# A minibinder against the phosphatase KdsC

The binder covered a surface near the C-terminus of 3-deoxy-D-manno-octulosonate 8-phosphate phosphatase KdsC from Methanomicrobiales. On this surface, a helix bearing basic side chains led into an extended loop, which lay beside the target's last helix. All structures and binding outcomes described here came from computational prediction, with nothing measured experimentally.

Target sequence: MLLMDFDGVITDNRVWVDENGREMVAANRSDSLGLSILRAKTGVELMVVSREVNPVVAARCKKMGIPYLQSVTDKASALKALFSDRKIDPATVIYMGNDTNDLPAFPVAGYAVAPADAHPEVKRHADMVLSYNGGHGAVRELCDFLLSRIK

Starting minibinder, 75 residues: NSSSSSSREKEFLQLVPPGKTPEEVEEAVEDRAESLREIGYDVLEVRIVKEPFASSLYGESGPGLRLIFRVRLRQ

The two are predicted to dock like this:
């Protein structure tokens, strides 16, 4: 199973805000292709776990065909509940996060991954640090890495 | 099932894009090794392996690198 934060992983952690308070984010098309190829070739389950309440998370995940959890303020508890409910072995789970609210999830998952521009404390504890930034190909890089390591 | 130095060993990975100078790679190795020491690991070995798939992602020439830090928890 591959679990991903949304902001700073699938996006570049920036938000466009208009004068009415509407928010927009940019996602990366190469990431969605990488995730599609990875799922097709390996059958790995994908899920987004986000603290964000903005409907853009749901809209992007629906377009990618990826399940998601929103409004998650306690990543560790959410992951433990998910793994218990679905009888997932935590040792088989990869978690990709970029900021300090992702740190509680790192010991819960079997393998922790950070994009190149993640918070320094997050990179310090990640099992793998990628060479691309969030929203700028980091997710695609992980997909390509995993595809190169199957078997 | 008793712990041994091998059972406390793990690997940390860092991917480096193509086009970095030897000096930039050495700095990345040193920075990551220091970060791992700060969180309680002894760094036993660092290996540098070519990573061809990274070189094609953004049109850069030459292979990227995979830095492999073999470590042991310091307790």
């Amino acid at each position: 199973m591959l679990l991903m934060d949304f902001d700073g992983v699938i996006t570049d952690n920036r938000v466009w805000v208009d004068e009415n308070g509407r928010e927009m984010v940019a996602a990366n098309r190469s990431d969605s292709l990488g995730l599609s190829i990875l799922r097709a070739k390996t059958g790995v389950e994908l899920m987004v776990v986000s603290r964000e309440v903005n409907p853009v998370v749901a809209a992007r995940c629906k377009k990618m065909g990826i399940p998601y959890l929103q409004s998650v303020t306690d990543k560790a508890s959410a992951l433990k509940a998910l793994f218990s409910d679905r009888k997932i072995d935590p040792a088989t789970v990869i978690y990709m996060g970029n900021d300090t609210n992702d740190l509680p999830a790192f010991p819960v998952a079997g393998y922790a991954v950070a994009p190149a521009d993640a918070h320094p404390e997050v990179k310090r504890h990640a099992d793998m640090v990628l060479s691309y930034n969030g929203g700028h190909g980091a997710v695609r890089e992980l997909c390509d890495f995993l595809l190169s390591r199957i078997k | 099932n008793s712990s041994s130095s091998s059972s406390r060993e793990k690997e940390f990975l860092q991917l480096v894009p193509p086009g970095k100078t030897p000096e930039e790679v050495e700095e990345a190795v040193e920075d990551r090794a220091e970060s791992l020491r700060e969180i309680g690991y002894d760094v036993l070995e660092v290996r540098i392996v070519k990573e061809p798939f990274a070189s094609s992602l953004y049109g850069e020439s030459g292979p990227g690198l995979r830095l492999i830090f073999r470590v042991r928890l310091r307790q």

In the starting model, binder strand 1 ran along the target loop, with backbone hydrogen bonds from L13 to target D127 and V129, and from L15 to target V129. Binder helix 1 lay against target R124, H125 and A126, while helix 2 covered target Y132, E141, D144 and F145. Salt bridges joined binder K10, E38 and E51 to target D127, R124 and R149, respectively. Each trial made one mutation in the best design so far and was compared with that design.

## Trial 1: S56M

S56M, in binder helix 2, was expected to reduce affinity sharply. The serine had made no steady contact with the target, yet with methionine the binder could not be placed reliably. The contacts did not explain this loss, and the starting design was kept.

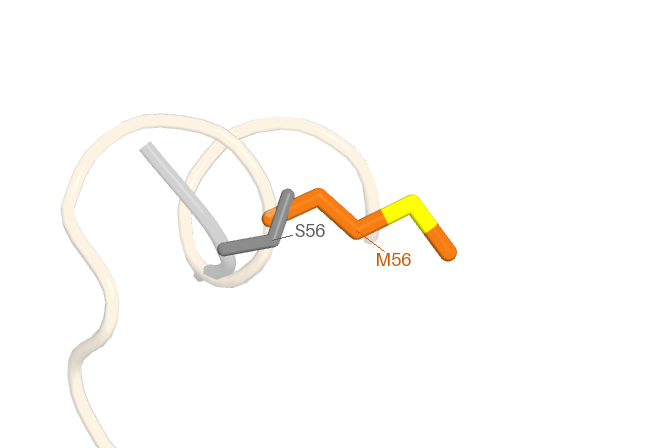
S56M laid onto the earlier design's pose, with the old side chain gray and the new one orange; target residues, blue in close-ups, were too distant to be drawn here. Each close-up shows one of several predicted models, with close polar atoms joined by dashes; the discussion ignores those that don't recur across predictions.

## Trial 2: Q14N

Shortening an amide side chain in strand 1 with Q14N was expected to enhance affinity. Glutamine had only grazed target V129, whereas asparagine settled against it. The shorter side chain may have fitted better where the binder and target backbones ran close together. This variant became the best design so far, and N14 was carried forward.

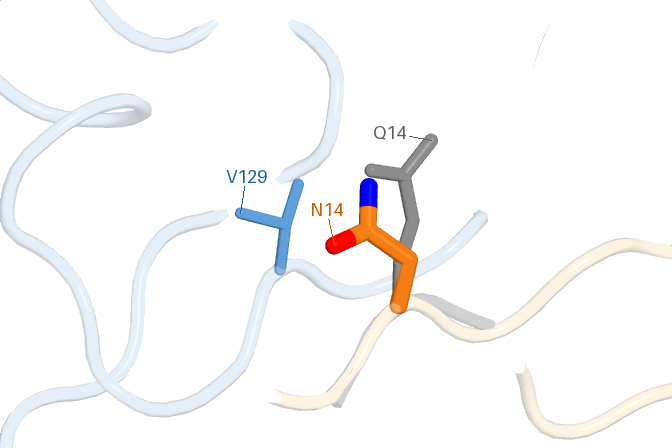
Q14N, shown with target V129.

## Trial 3: S56M

Made this time in the design carrying N14, S56M was again expected to reduce affinity greatly. As before, the helix 2 serine had no lasting target contact, and the methionine variant had no dependable placement. One possibility was that a small polar residue helped this part of the binder keep its shape. S56 was retained.

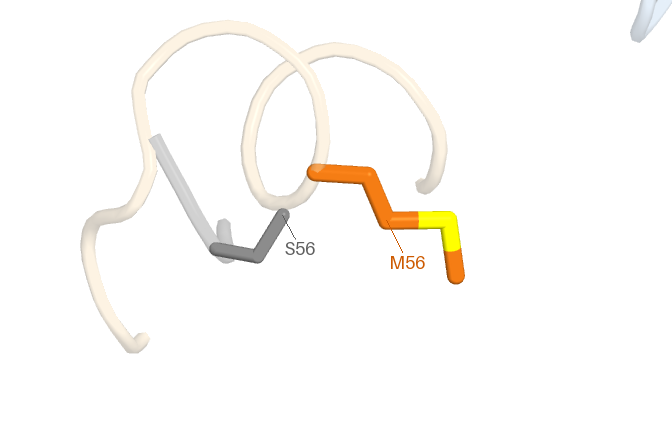
S56M overlaid on the earlier design's pose, with no target residue near enough to draw.

## Trial 4: E26Q

E26Q, in helix 1, left predicted affinity essentially unchanged. Neither glutamate nor glutamine made steady contact with the target, so removing the negative charge while keeping the size apparently mattered little to the interface. The mutation was not carried forward.

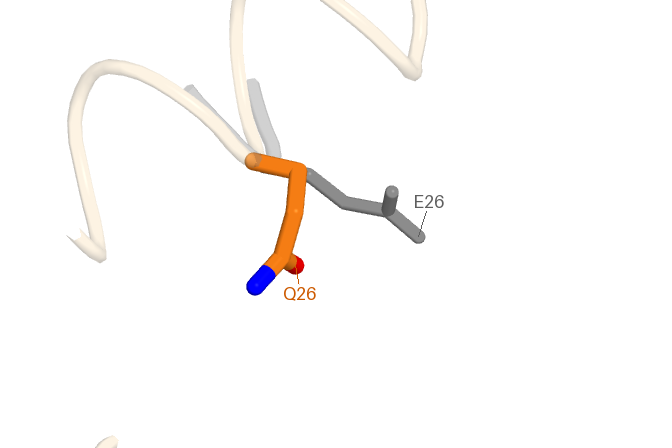
E26Q, with no target residue within drawing distance.

## Trial 5: E38L

With E38L, affinity was expected to stay about the same. The helix 1 glutamate had formed a salt bridge with target R124, which leucine only brushed. The ion pair therefore seemed dispensable, perhaps because water competes well for charged groups at a protein surface. The best design so far kept E38.

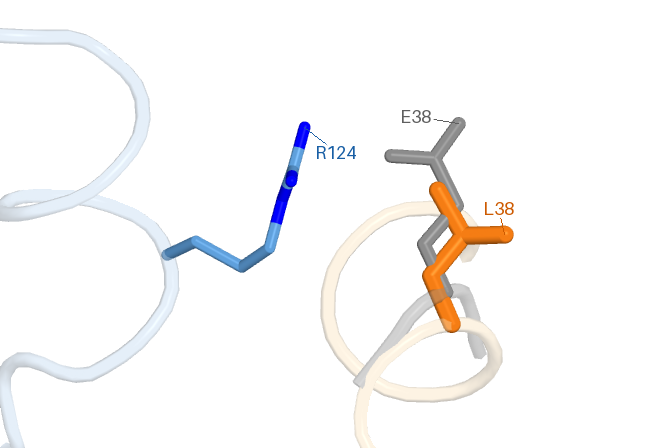
E38L beside target R124.

## Trial 6: L57E

A large reduction in affinity was expected from L57E, in helix 2. Leucine had rested against target Y132, and the glutamate variant gave no trustworthy model of the complex. A carboxylate was probably a poor substitute for a nonpolar side chain against the tyrosine ring, and nearby target E141 may have repelled it. L57 stayed.

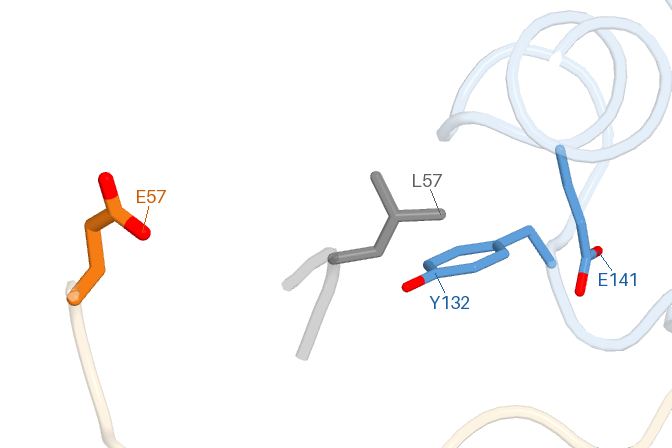
L57E placed on the earlier design's pose, with target Y132 and E141.

## Trial 7: L15Y

The strand 1 mutation L15Y was expected to reduce affinity severely. Leucine had nestled against target M128, L130 and E141 while its backbone hydrogen-bonded to target V129. With tyrosine, the binder's position became uncertain. The larger, rigid ring may not have fitted without pushing the paired backbones apart, and the mutation was dropped.

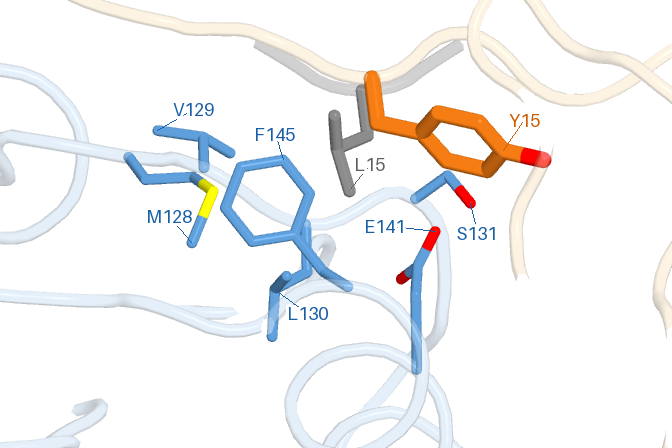
L15Y laid onto the earlier design's pose, among target M128, V129, L130, S131, E141 and F145.

## Trial 8: I39D

For I39D, in helix 1, the expected affinity was far lower. Isoleucine had lain against target R124 and H125, whereas the aspartate variant found no well-defined binding position. Although an acid might look suitable beside these residues, the arginine's hydrocarbon stem and the histidine's ring also offer surfaces for packing, which isoleucine probably used. I39 was kept.

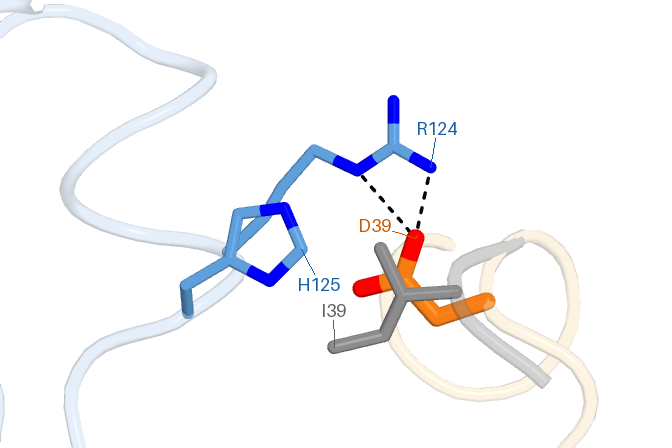
I39D, shown with target R124 and H125.

## Trial 9: F53L

F53L was expected to make little difference to affinity. In helix 2, phenylalanine had contacted target D144 and F145, and the smaller leucine kept only the contact with D144. An aromatic ring thus seemed unnecessary in this design, at least when another hydrophobic group took its place. The mutation was not adopted.

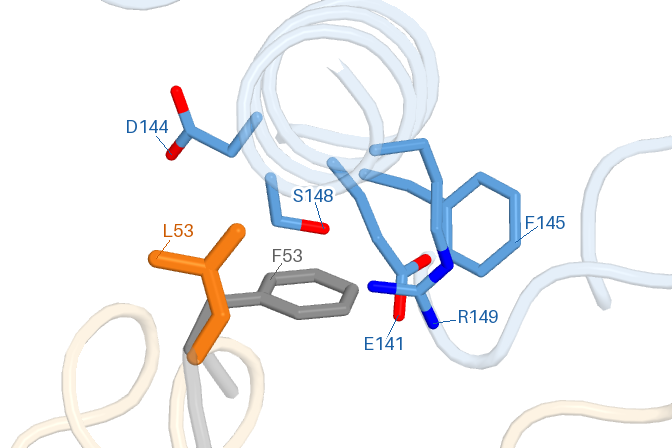
F53L facing target E141, D144, F145, S148 and R149.

## Trial 10: K10H

In strand 1, K10H was expected to reduce affinity by a wide margin. Lysine had formed a salt bridge with target D127, and the histidine variant could not be positioned with confidence. Histidine is shorter and mostly uncharged at neutral pH, so it probably could not sustain that pairing. K10 remained.

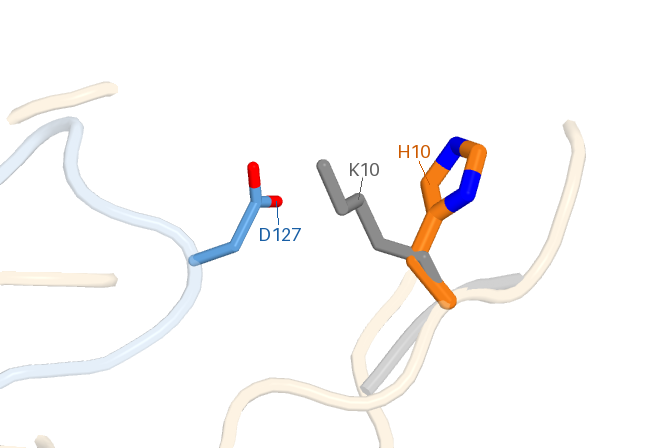
K10H overlaid on the earlier design's pose, next to target D127.

## Trial 11: L15Q

L15Q brought a steep reduction in expected affinity. The strand 1 leucine had fitted against target M128, L130 and E141 and bonded through its backbone to target V129, but glutamine gave no reliable complex. A polar amide was probably costly to bury in this largely nonpolar spot. Together with L15Y, this suggested that both the shape and the hydrophobicity of leucine mattered, and L15 was retained.

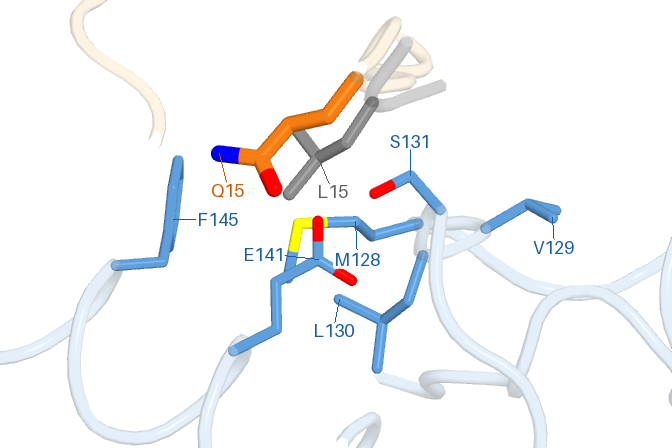
L15Q placed on the earlier design's pose, with target M128, V129, L130, S131, E141 and F145.

## Trial 12: R32I

The helix 1 mutation R32I was expected to reduce affinity greatly. Arginine had hydrogen-bonded to the backbone of target A126, and with isoleucine the binding arrangement was unresolved. A short, branched hydrocarbon has neither arginine's reach nor its hydrogen-bond donors, which plausibly accounted for the loss. R32 stayed in place.

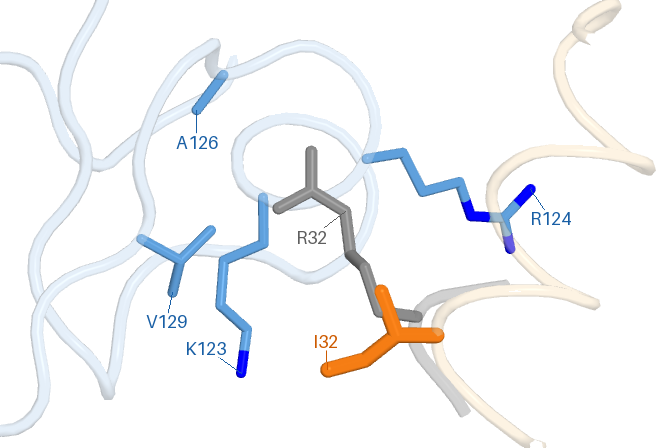
R32I laid onto the earlier design's pose, near target K123, R124, A126 and V129.

## Trial 13: L36M

With L36M, also in helix 1, a large reduction in affinity was expected. Leucine had made only glancing contact with target R124, yet the methionine variant had no dependable placement. So light a contact did not explain the result, although the branched leucine may have supported the binder's own packing. The mutation was discarded.

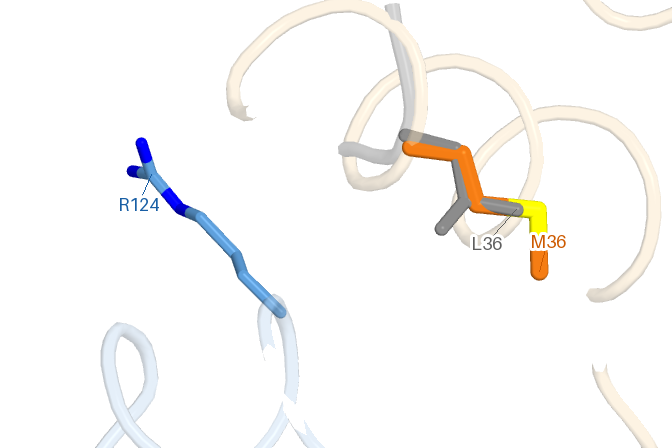
L36M overlaid on the earlier design's pose, with target R124.

## Trial 14: E38D

E38D was expected neither to enhance nor to reduce affinity appreciably. The shorter aspartate preserved the salt bridge from helix 1 to target R124. Since leucine had lost that bridge with a similar outcome, binder position 38 appeared tolerant of changes in both length and charge. E38 was again kept.

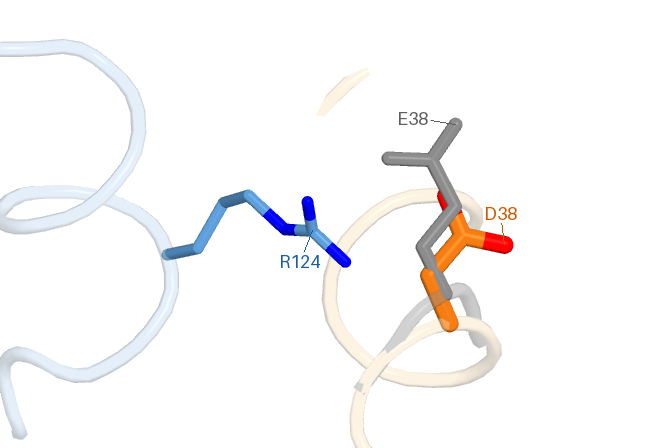
E38D beside target R124.

## Trial 15: A54L

A54L, in helix 2, was expected to enhance affinity greatly. Alanine had only skimmed target Y132, whereas leucine packed against target E141. Elsewhere, binder R66 in strand 3 gained a contact with target F145. The larger side chain probably filled space along the nonpolar stem of the glutamate, and may have helped seat the binder against the target's last helix. The variant, carrying N14 and L54, became the best design so far.

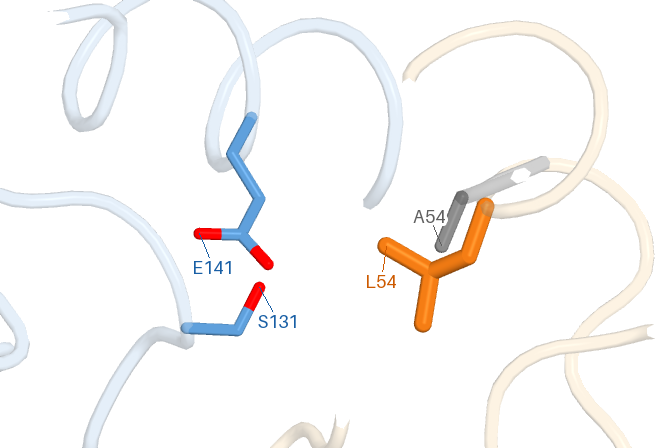
A54L, shown with target S131 and E141.

## Trial 16: E51D

Shortening the strand 2 acid with E51D was expected to reduce affinity sharply. Glutamate had formed a salt bridge with target R149, while aspartate made no steady target contact. The contact between binder R66 and target F145 also disappeared. The charge was unchanged, so reach seemed to matter here, unlike at binder position 38, where the same substitution had been tolerated. E51 was retained.

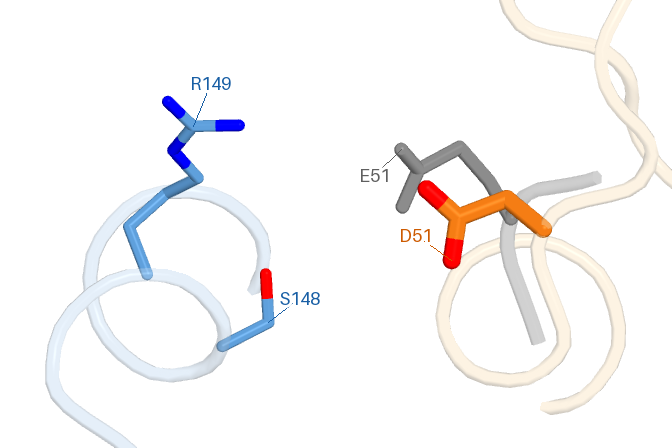
E51D near target S148 and R149.

## Trial 17: K10Q

For K10Q, the prediction was a severe reduction in affinity. Neutral glutamine replaced the strand 1 lysine that had paired with target D127, and the binder no longer had a clear position on the target. Histidine and glutamine can both form hydrogen bonds, yet neither could stand in for lysine, which suggested a need for its positive charge and reach. K10 was kept.

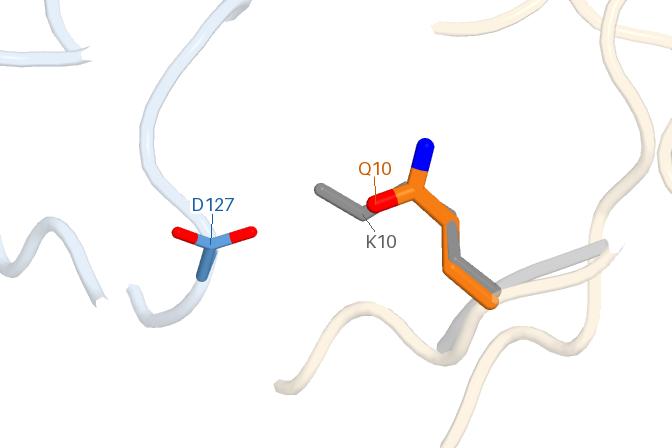
K10Q placed on the earlier design's pose, with target D127.

## Trial 18: L57Y

L57Y, in helix 2, was expected to reduce affinity greatly. In the best design so far, leucine lay against target Y132 and E141 and made a backbone hydrogen bond to Y132. Tyrosine kept only the packing with Y132, and binder F53 also lost its contact with target S148. The bulkier ring may have shifted the helix. Along with L57E, this pointed to a preference for a moderately sized aliphatic side chain, and L57 stayed.

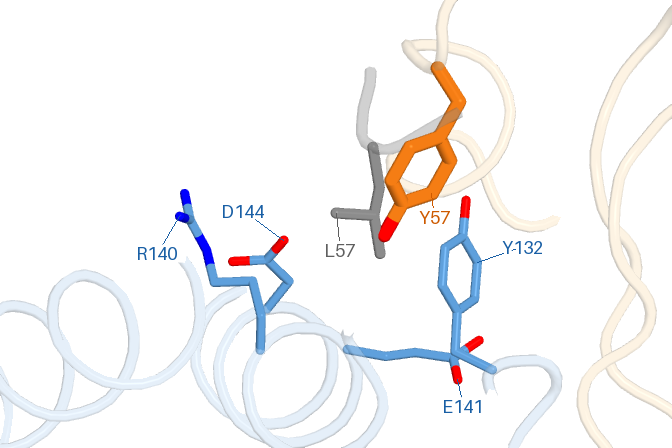
L57Y among target Y132, R140, E141 and D144.

## The final design

The best design overall came from trial 15 and carried Q14N and A54L. Together, these mutations were expected to enhance affinity greatly over the starting design, and the interface was predicted with confidence.

Final sequence: NSSSSSSREKEFLNLVPPGKTPEEVEEAVEDRAESLREIGYDVLEVRIVKEPFLSSLYGESGPGLRLIFRVRLRQ

The final model preserved the backbone pairing of strand 1 and the original salt bridges. Contacts absent at the start included binder S35 with target R124, F53 with target S148, L54 with target E141 and R66 with target F145, as well as hydrogen bonds from the L57 backbone to target Y132 and from Y58 to target S131.

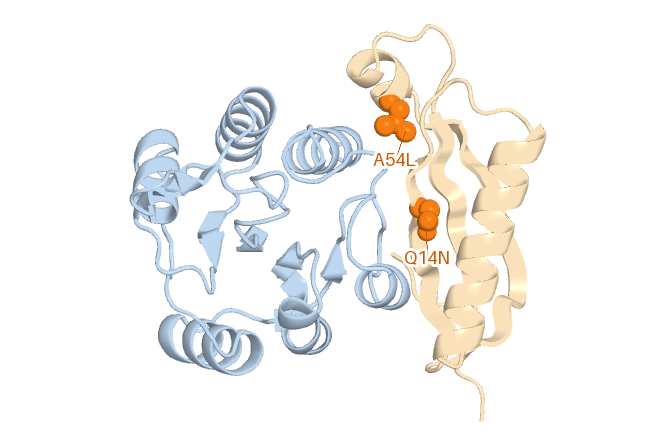
The whole final complex, with the target pale blue, the binder pale orange and the side chains changed by Q14N and A54L as orange spheres.

## What this target wants from a binder

The predictions favored a binder strand paired with the target loop at D127 and V129, with F12, L13 and L15 supplying nonpolar packing. At binder position 15, leucine was strongly preferred to tyrosine or glutamine. Asparagine was favored over glutamine at position 14, although its packing with target V129 was not among the final model's steady contacts.

On either side of the strand, the predictions favored medium-sized aliphatic side chains: isoleucine at binder position 39 against target R124 and H125, leucine at 54 against target E141, and leucine at 57 against target Y132 and E141. They also favored long charged side chains at specific sites, namely lysine at 10 for target D127, arginine at 32 for the backbone of target A126, and glutamate at 51 for target R149. Binder positions 26, 38 and 53 tolerated the substitutions tried.

The binder changes to avoid, as judged by predicted affinity, were acids at 39 or 57, tyrosine at 15 or 57, a polar amide at 15, and side chains lacking the charge or reach of K10, R32 or E51. The predictions also favored keeping L36 and S56 over methionine, even though those residues had little or no contact with the target.